Researcher: The target is a DUF1795 domain-containing protein from Bacteroidota: MKNTLLLFLLSVLVSPAWSQNDSTAYLATDMRFDSLESTNRYIHPSGLSLRYPPVWTRDMRVSNNELVVYLRKNDPGDPYKFRELLTVTAETVADTNATLQQLTDLYTTMTEKTWEQYDIFFEVLAVHQLAVNGIPVVVVRARLPKLSQEKLIFIFARKQEVFTMEYTASDITFLRFTNDIWKVANSMAFLER

The starting design is a 63-residue minibinder: MKTLKELAMSFALNSIDKEIRSFEINEEYAKKKGIEASEYFKESLETLKKMKKVAEEEVKKIK

Structure prediction before any mutation:
């Protein structure tokens, strides 16, 4: 734990808290793609469908049970700069009676506890319950200050599938892509199977 | 199929995996460009991999 913990702590010392008057700028819920013809499509085996910009790079080494997309190429002169990431994961559960609030509480509690074991604060900044194209969704705004990361996490369920769509960016770039993330979210639909 | 307890452990494991994936994707791209990984990067990735192993053992205890 020598330099790793110290490096994480040093990355947290500089606060970028300039935006004191805008706690919900990341909720760009009305953003939609102008044309779906110019988008890429992801279809999960359960029937979840969504679109994403074609300039984003999908990791084709993962199975179709998961979406991994990075939002831009690394700068060739700085390849270790954090790359903004969008993921979609799904879990099949036996208990179909859990409410979305219960699933969200489970998510936040376990995630906070897991990171705390390593002295890494997983900070939940806000939780929003809303609908995206008629799909009930909980949106969690979170950050990992030691890693200089901010996250927007969408939790939703259908039948026996629990989905997590997660956007992760640096604290500097987080708001740069939230409009596009909401275009992706607003493209979500469940296809008939 | 997962119980709610198994789902909770999946949330934890997936949270760590997403960070590992982020670091590995950037490392792989750097290798294609012939650039060496920084010490910070290597230590962070090793820490995340250790976290994952601990979390996987926790999952085994509930099965």
């Amino acid at each position: 734990m020598k330099n790793t913990l110290l490096l994480f702590l040093l990355s947290v010392l500089v606060s970028p808290a300039w935006s004191q008057n805008d706690s919900t700028a990341y909720l760009a819920t009305d953003m939609r793609f102008d044309s779906l013809e110019s988008t890429n499509r992801y279809i999960h085996p359960s029937g979840l469908s969504l679109r994403y910009p074609p300039v984003w790079t999908r990791d084709m080494r993962v199975s179709n049970n998961e979406l991994v997309v990075y939002l831009r190429k690394n700068d060739p002169g700085d390849p270790y700069k954090f790359r903004e990431l969008l993921t979609v994961t799904a879990e099949t559960v036996a208990d179909t009676n859990a409410t979305l609030q219960q699933l969200t509480d489970l998510y936040t509690t376990m995630t906070e506890k897991t990171w705390e074991q390593y002295d890494i604060f997983f900070e939940v900044l806000a939780v929003h319950q809303l609908a995206v194209n008629g799909i009930p969704v909980v949106v969690v705004r979170a950050r990992l200050p030691k890693l200089s990361q901010e996250k927007l996490i969408f939790i939703f369920a259908r039948k026996q599938e629990v989905f997590t769509m997660e956007y992760t960016a640096s604290d500097i770039t987080f708001l740069r892509f939230t409009n596009d993330i909401w275009k992706v979210a607003n493209s979500m639909a469940f296809l008939e199977r | 199929m997962k119980t709610l307890k198994e789902l909770a452990m999946s949330f934890a494991l997936n949270s760590i995996d997403k960070e590992i994936r982020s670091f590995e994707i950037n490392e792989e791209y750097a290798k294609k460009k012939g650039i060496e990984a920084s010490e910070y990067f290597k230590e962070s990735l090793e820490t995340l991999k250790k976290m994952k192993k601990v979390a996987e053992e926790e999952v085994k205890k509930i099965k």

How does it sit?

Modeller: Its opening loop pairs backbones with target Thr92 and Ala94. Its first helix runs past target Leu106, Tyr107 and Trp115, with salt bridges along the way. The next loop holds target Tyr80, and the second helix covers Trp115 and Tyr118. All structures and binding effects here are computed estimates, awaiting experimental confirmation.

Researcher: Take K2V+R21K+E36W+A37L. Binder Lys2 and Arg21 form salt bridges to target Glu91 and Glu66, while the backbones of binder Glu36 and Ala37 bond to target Tyr80. Does the predicted grip weaken or strengthen?

Modeller: Neither, it is essentially unchanged, so the start remains the incumbent. Binder Val2 loses the salt bridge but keeps the backbone pairing, which may matter more. Lys21 retains its bridge, and both bonds to target Tyr80 go.

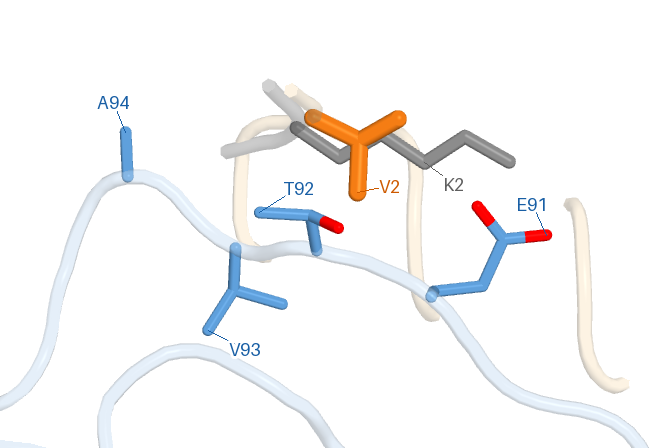
K2V beside target Glu91, Thr92 and Ala94, with the old side chain gray, the new one orange and target residues blue. Each close-up shows one of several predicted models, with close polar atoms joined by dashes; the text follows the consensus of the predictions, so the two can differ.

Researcher: Binder Met1 touches target Thr92, Val93, Ala94 and Gln160, and binder Met51 touches target Trp115 and Tyr118. Does M1L+M51F make a better predicted binder?

Modeller: No, a worse one. Leu1 misses target Gln160, while Phe51 keeps both aromatic partners. Flexible methionine may fit better at one or both sites.

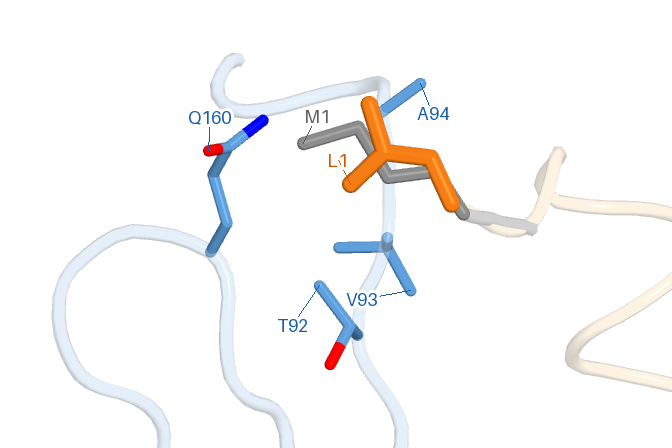
M1L beside target Thr92, Val93, Ala94 and Gln160.

Researcher: In A8I+F11W+S15L+I25Y, the original binder residues meet target Leu106 and Met110, Leu106 and Tyr107, Trp115 by hydrogen bond, and Tyr70 and Arg83, respectively. Does computed binding rise?

Modeller: No, it falls. Trp11 and Leu15 reach more of the target's helical surface, but Ser15's hydrogen bond disappears, and binder Leu7 and Ile8 lose target Leu106. The combined bulk may keep the helix from settling.

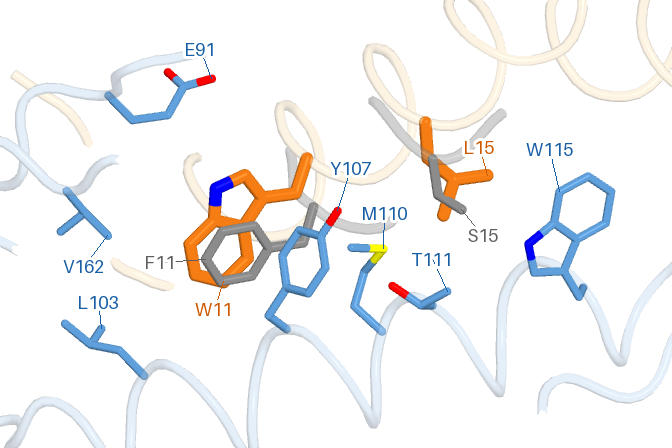
F11W and S15L near target Tyr107, Met110, Thr111 and Trp115.

Researcher: Binder Lys18 touches target Thr87 and pairs with Glu166, while binder Ser44 has no lasting partner. How does K18R+S44D affect the modelled grip?

Modeller: It stays about the same. Arg18 preserves the charge and both partners, and Asp44 only grazes target Leu147, which probably explains the tie.

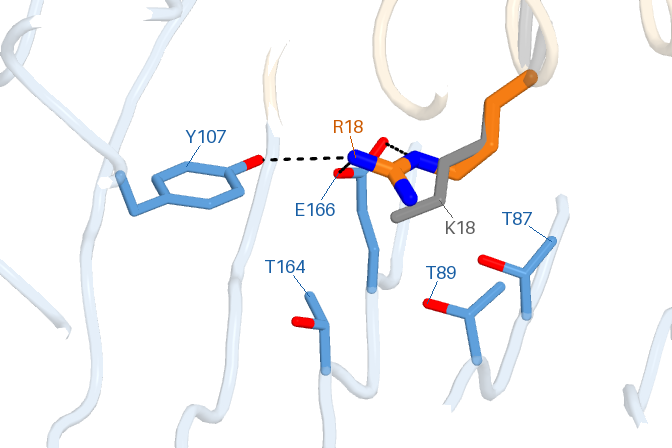
K18R near target Thr87 and Glu166.

Researcher: Consider L4I+E19F+I25Y+E36I. Binder Leu4 touches target Asp95 and Ala98. Binder Glu19 lies against target Trp115 and bonds to Gln149 and Lys151. Binder Ile25 meets target Tyr70 and Arg83, and Glu36 holds target Tyr80. Is this mutant predicted to bind better?

Modeller: No, far worse. Phe19 gains greasy neighbours, target Phe82 and Leu147, but forms neither polar bond, and Ile36 loses the backbone bond. Leaving polar target groups unpaired could be costly, though no swap is isolated.

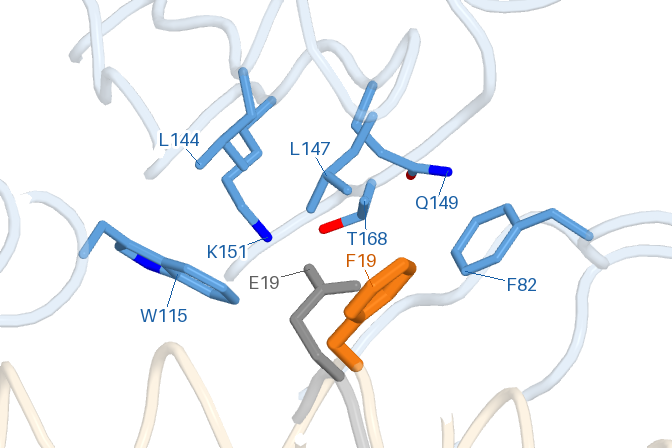
E19F among target Phe82, Trp115, Leu147, Gln149 and Lys151.

Researcher: Binder Asn14 hydrogen-bonds to target Glu91, and binder Glu43 makes no regular contact. Does predicted binding rise after N14K+E43N?

Modeller: No, it drops. Lys14 forms a salt bridge to target Glu91 and touches Thr89, but binder Phe11 loses target Leu106. A new charge pair may not repay the cost of shedding water.

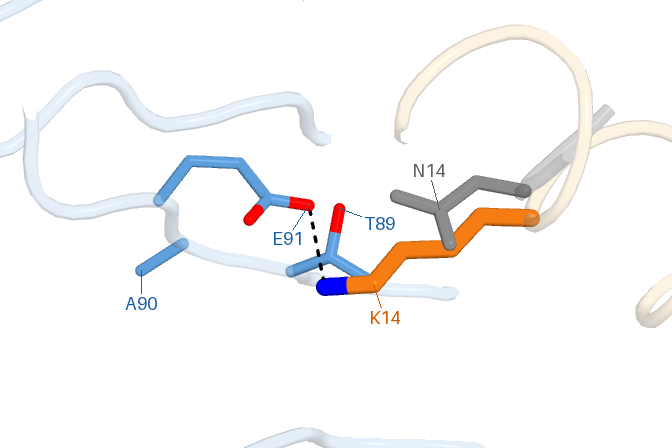
N14K beside target Thr89 and Glu91.

Researcher: M1L+I16M+E36D+M51P changes both terminal-side methionines discussed earlier, Glu36 at target Tyr80, and Ile16, which touches target Thr114. Weaker or stronger predicted grip?

Modeller: Much weaker. Met16 adds target Trp115 and Tyr118, but Leu1 loses target Gln160, Asp36 loses Tyr80, and Pro51 loses Trp115. Proline lacks the backbone hydrogen a helix needs, making it a plausible culprit.

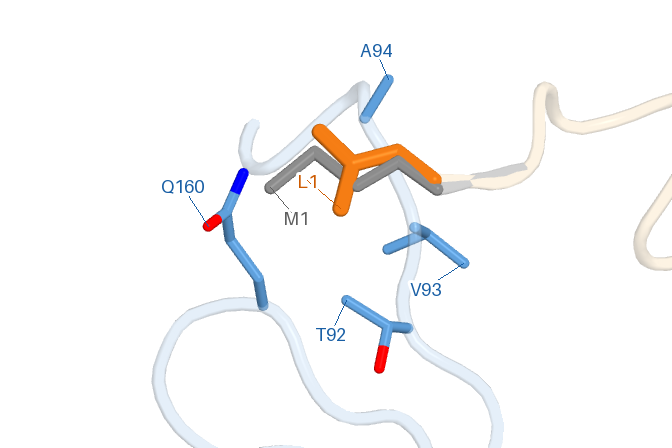
M1L near target Thr92, Val93, Ala94 and Gln160.

Researcher: Binder Asn26 rests against target Arg83. Does N26R make a better binder in the predictions?

Modeller: Yes, and it becomes the incumbent. Arg26 hydrogen-bonds to the backbone of target Tyr80 and lies along Tyr80, Lys81 and Phe82. Its length probably lets it fasten onto this loop. Binder Arg21 also gains target Val62.

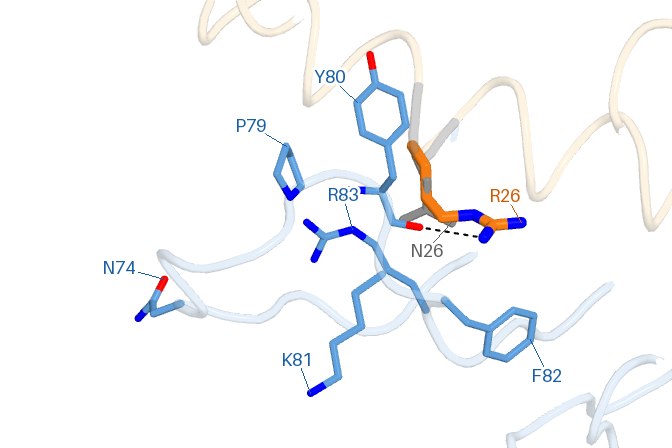
N26R beside target Tyr80, Lys81, Phe82 and Arg83.

Researcher: Binder Glu19 still engages target Trp115, Gln149 and Lys151. Does expected binding rise with E19D?

Modeller: No, it falls sharply. Asp19 keeps all those partners, and only binder Arg21's contact with target Val62 goes, so the contacts hardly explain it. Perhaps the shorter side chain reaches its partners only with strain.

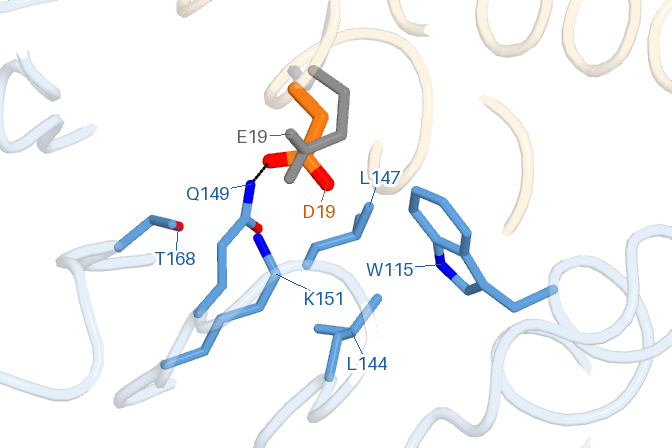
E19D near target Trp115, Gln149 and Lys151.

Researcher: Binder Ala8 sits against target Leu106 and Met110. What does A8H do to the computed grip?

Modeller: It weakens it. His8 keeps both neighbours, but binder Leu7 loses target Leu106, as in the Ile8 mutant. There seems to be little room here.

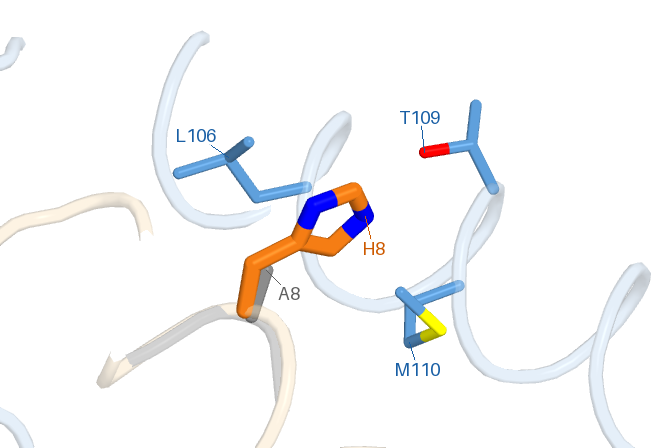
A8H beside target Leu106 and Met110.

Researcher: Binder Phe23 has no consistent target partner, and binder Ala30 touches target Pro79 and Tyr80. Is F23Y+A30G expected to improve the binder?

Modeller: Yes, this mutant is the new incumbent. Neither new residue makes a firm contact, but binder Tyr29 now hydrogen-bonds to target Tyr70, and binder Lys33 reaches target Pro79. The benefit may be indirect, through a resettled helix end.

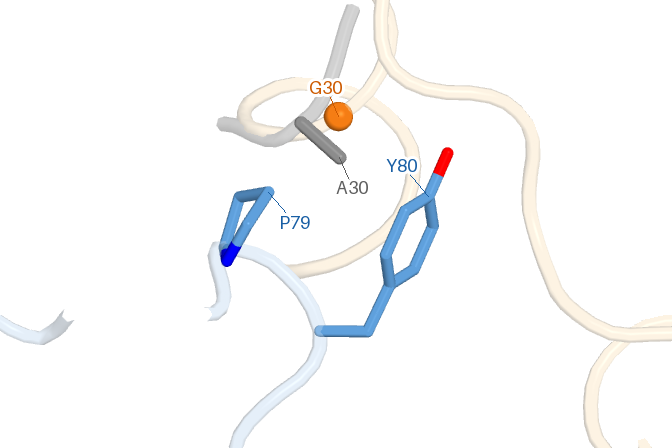
A30G beside target Pro79 and Tyr80.

Researcher: Binder Ala12 touches target Thr114, and binder Ile25 now touches target Tyr70. Does modelled binding rise after A12I+I25Y?

Modeller: No, it declines. Ile12 adds target Met110 and Tyr25 bonds to target Asp59, but binder Tyr29 loses target Tyr70 and binder Arg21 loses target Val62. The larger side chains may displace their neighbours.

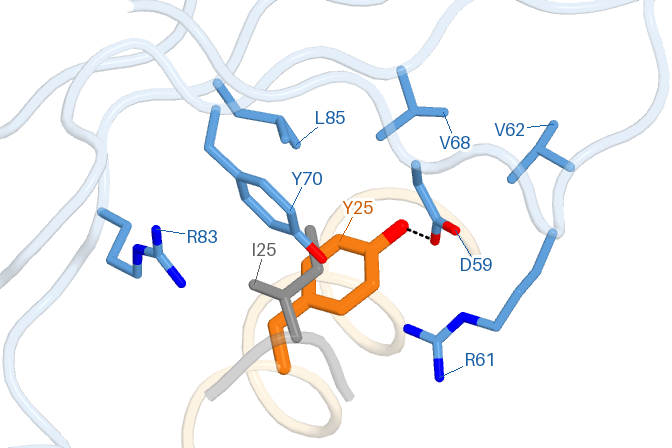
I25Y among target Asp59, Val62, Val68 and Tyr70.

Researcher: Take L7V+K18F+E19Q+Y29K. Binder Leu7 touches target Glu91, Val93 and Leu106. Binder Lys18 pairs with target Glu166, Glu19 meets target Trp115 and Gln149, and Tyr29 meets target Tyr70, Pro79 and Arg83. Does the predicted grip weaken or strengthen?

Modeller: It strengthens, and this becomes the incumbent. The binder shifts position. Phe18 gives up the salt bridge to spread over target Glu66, Val68, Thr87 and Thr89. Val7 reaches target Leu103, and Gln19 keeps the bond to target Gln149. Lys29 touches target Asn74 but sits near the similarly charged Arg83. Covering the strand surface with a ring may help, though the swaps share the credit.

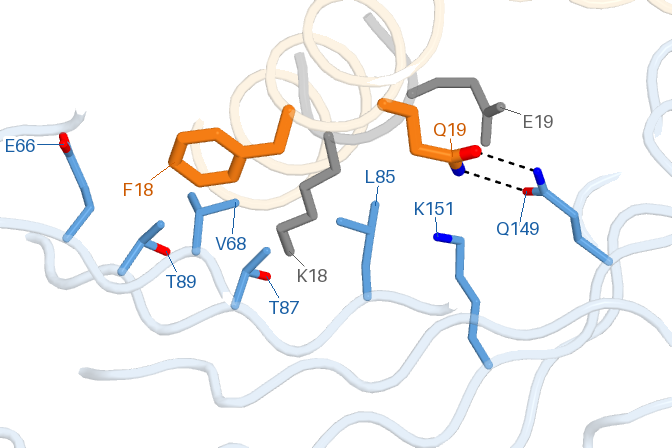
K18F and E19Q near target Val68, Thr87, Thr89 and Gln149.

Researcher: M9I+F18H+Y23F+E36D changes that ring, along with binder Met9 on target Met110, Tyr23 grazing target Phe82 and Gln149, and Glu36 grazing target Tyr80. Is it a better predicted binder?

Modeller: No, a far worse one. His18 bonds to target Glu66 but loses Thr89. Ile9 keeps its partner, Phe23 settles against target Phe82, and Asp36 drifts free. Binder Asn14 also loses its bond to target Glu91. A smaller, more polar ring may cover the strands poorly, but the cause is not isolated.

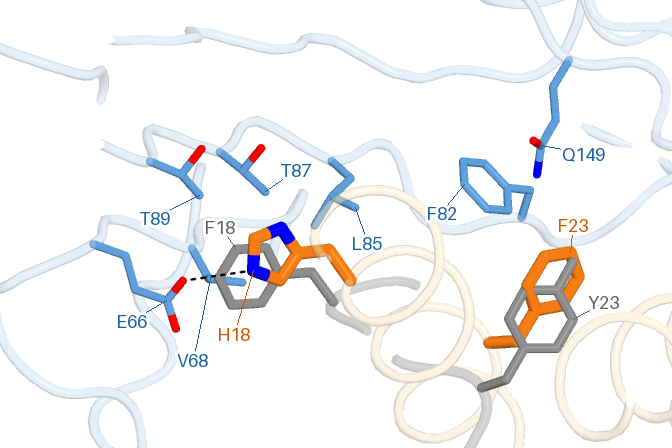
F18H and Y23F near target Glu66, Val68, Phe82 and Thr87.

Researcher: Binder Lys2 holds target Glu91, Thr92 and Ala94, and Gln19 bonds to target Gln149. Binder Ile25 skims target Asp59 and Tyr70, and Glu36 skims Tyr80. Does computed binding rise after K2R+Q19R+I25A+E36L?

Modeller: No, it falls steeply. Arg2 keeps its contacts and Leu36 stays marginal, but Ala25 pulls clear, and Arg19 leaves target Gln149 for Phe82 and Leu85. That lost bond may contribute, as may binder Asn14's lost bond to target Glu91.

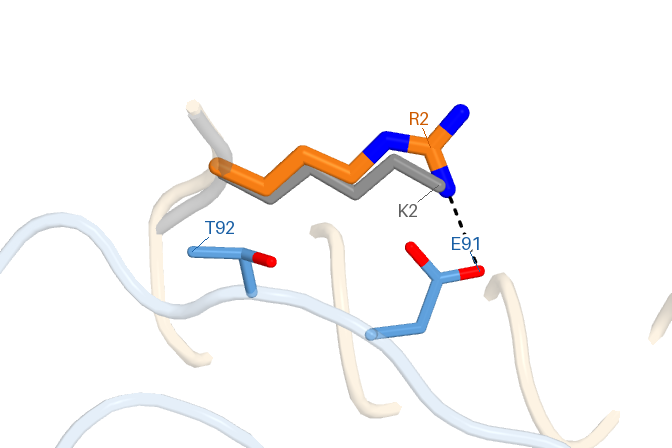
K2R beside target Glu91 and Thr92.

Researcher: Which design comes out best?

Modeller: The one carrying L7V+K18F+E19Q+F23Y+N26R+Y29K+A30G, with a confidently modelled interface and far better predicted binding than the start: MKTLKEVAMSFALNSIDFQIRSYEIREEKGKKKGIEASEYFKESLETLKKMKKVAEEEVKKIK

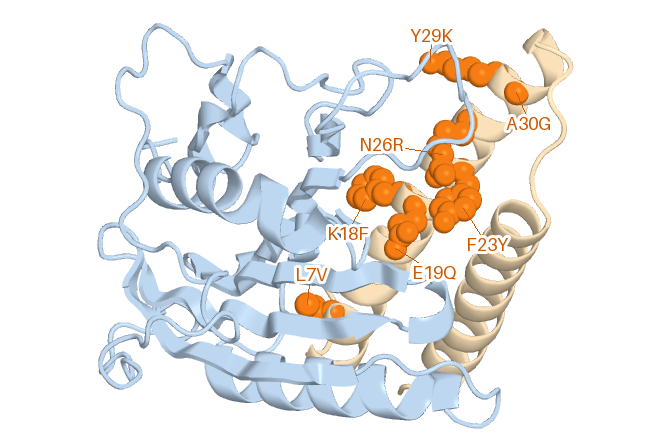
The final complex, with the target pale blue, the binder pale orange and side chains that differ from the start as orange spheres.

Researcher: What does this target want from a binder?

Modeller: The predictions favor backbone pairing from binder position 2 to target Thr92 and Ala94, then nonpolar Leu4, Val7, Ala8 and Phe11 against the target's Val93, Leu103, Leu106 and Tyr107. Binder Met51 covers target Trp115, and Asn14 offers a neutral hydrogen bond to target Glu91.

The clearest single gain is binder Arg26, reaching the backbone of the target's Tyr80 loop. With less certainty, the predictions favor phenylalanine at binder position 18, over the strands, and glutamine or glutamate at 19, bonding to target Gln149.

They argue against aspartate at binder position 19 and histidine at 8. Proline at 51, tyrosine at 25, and phenylalanine or arginine at 19 also look unpromising, although these appear only alongside other swaps. Extra contacts often fail to improve predicted binding when existing ones are displaced.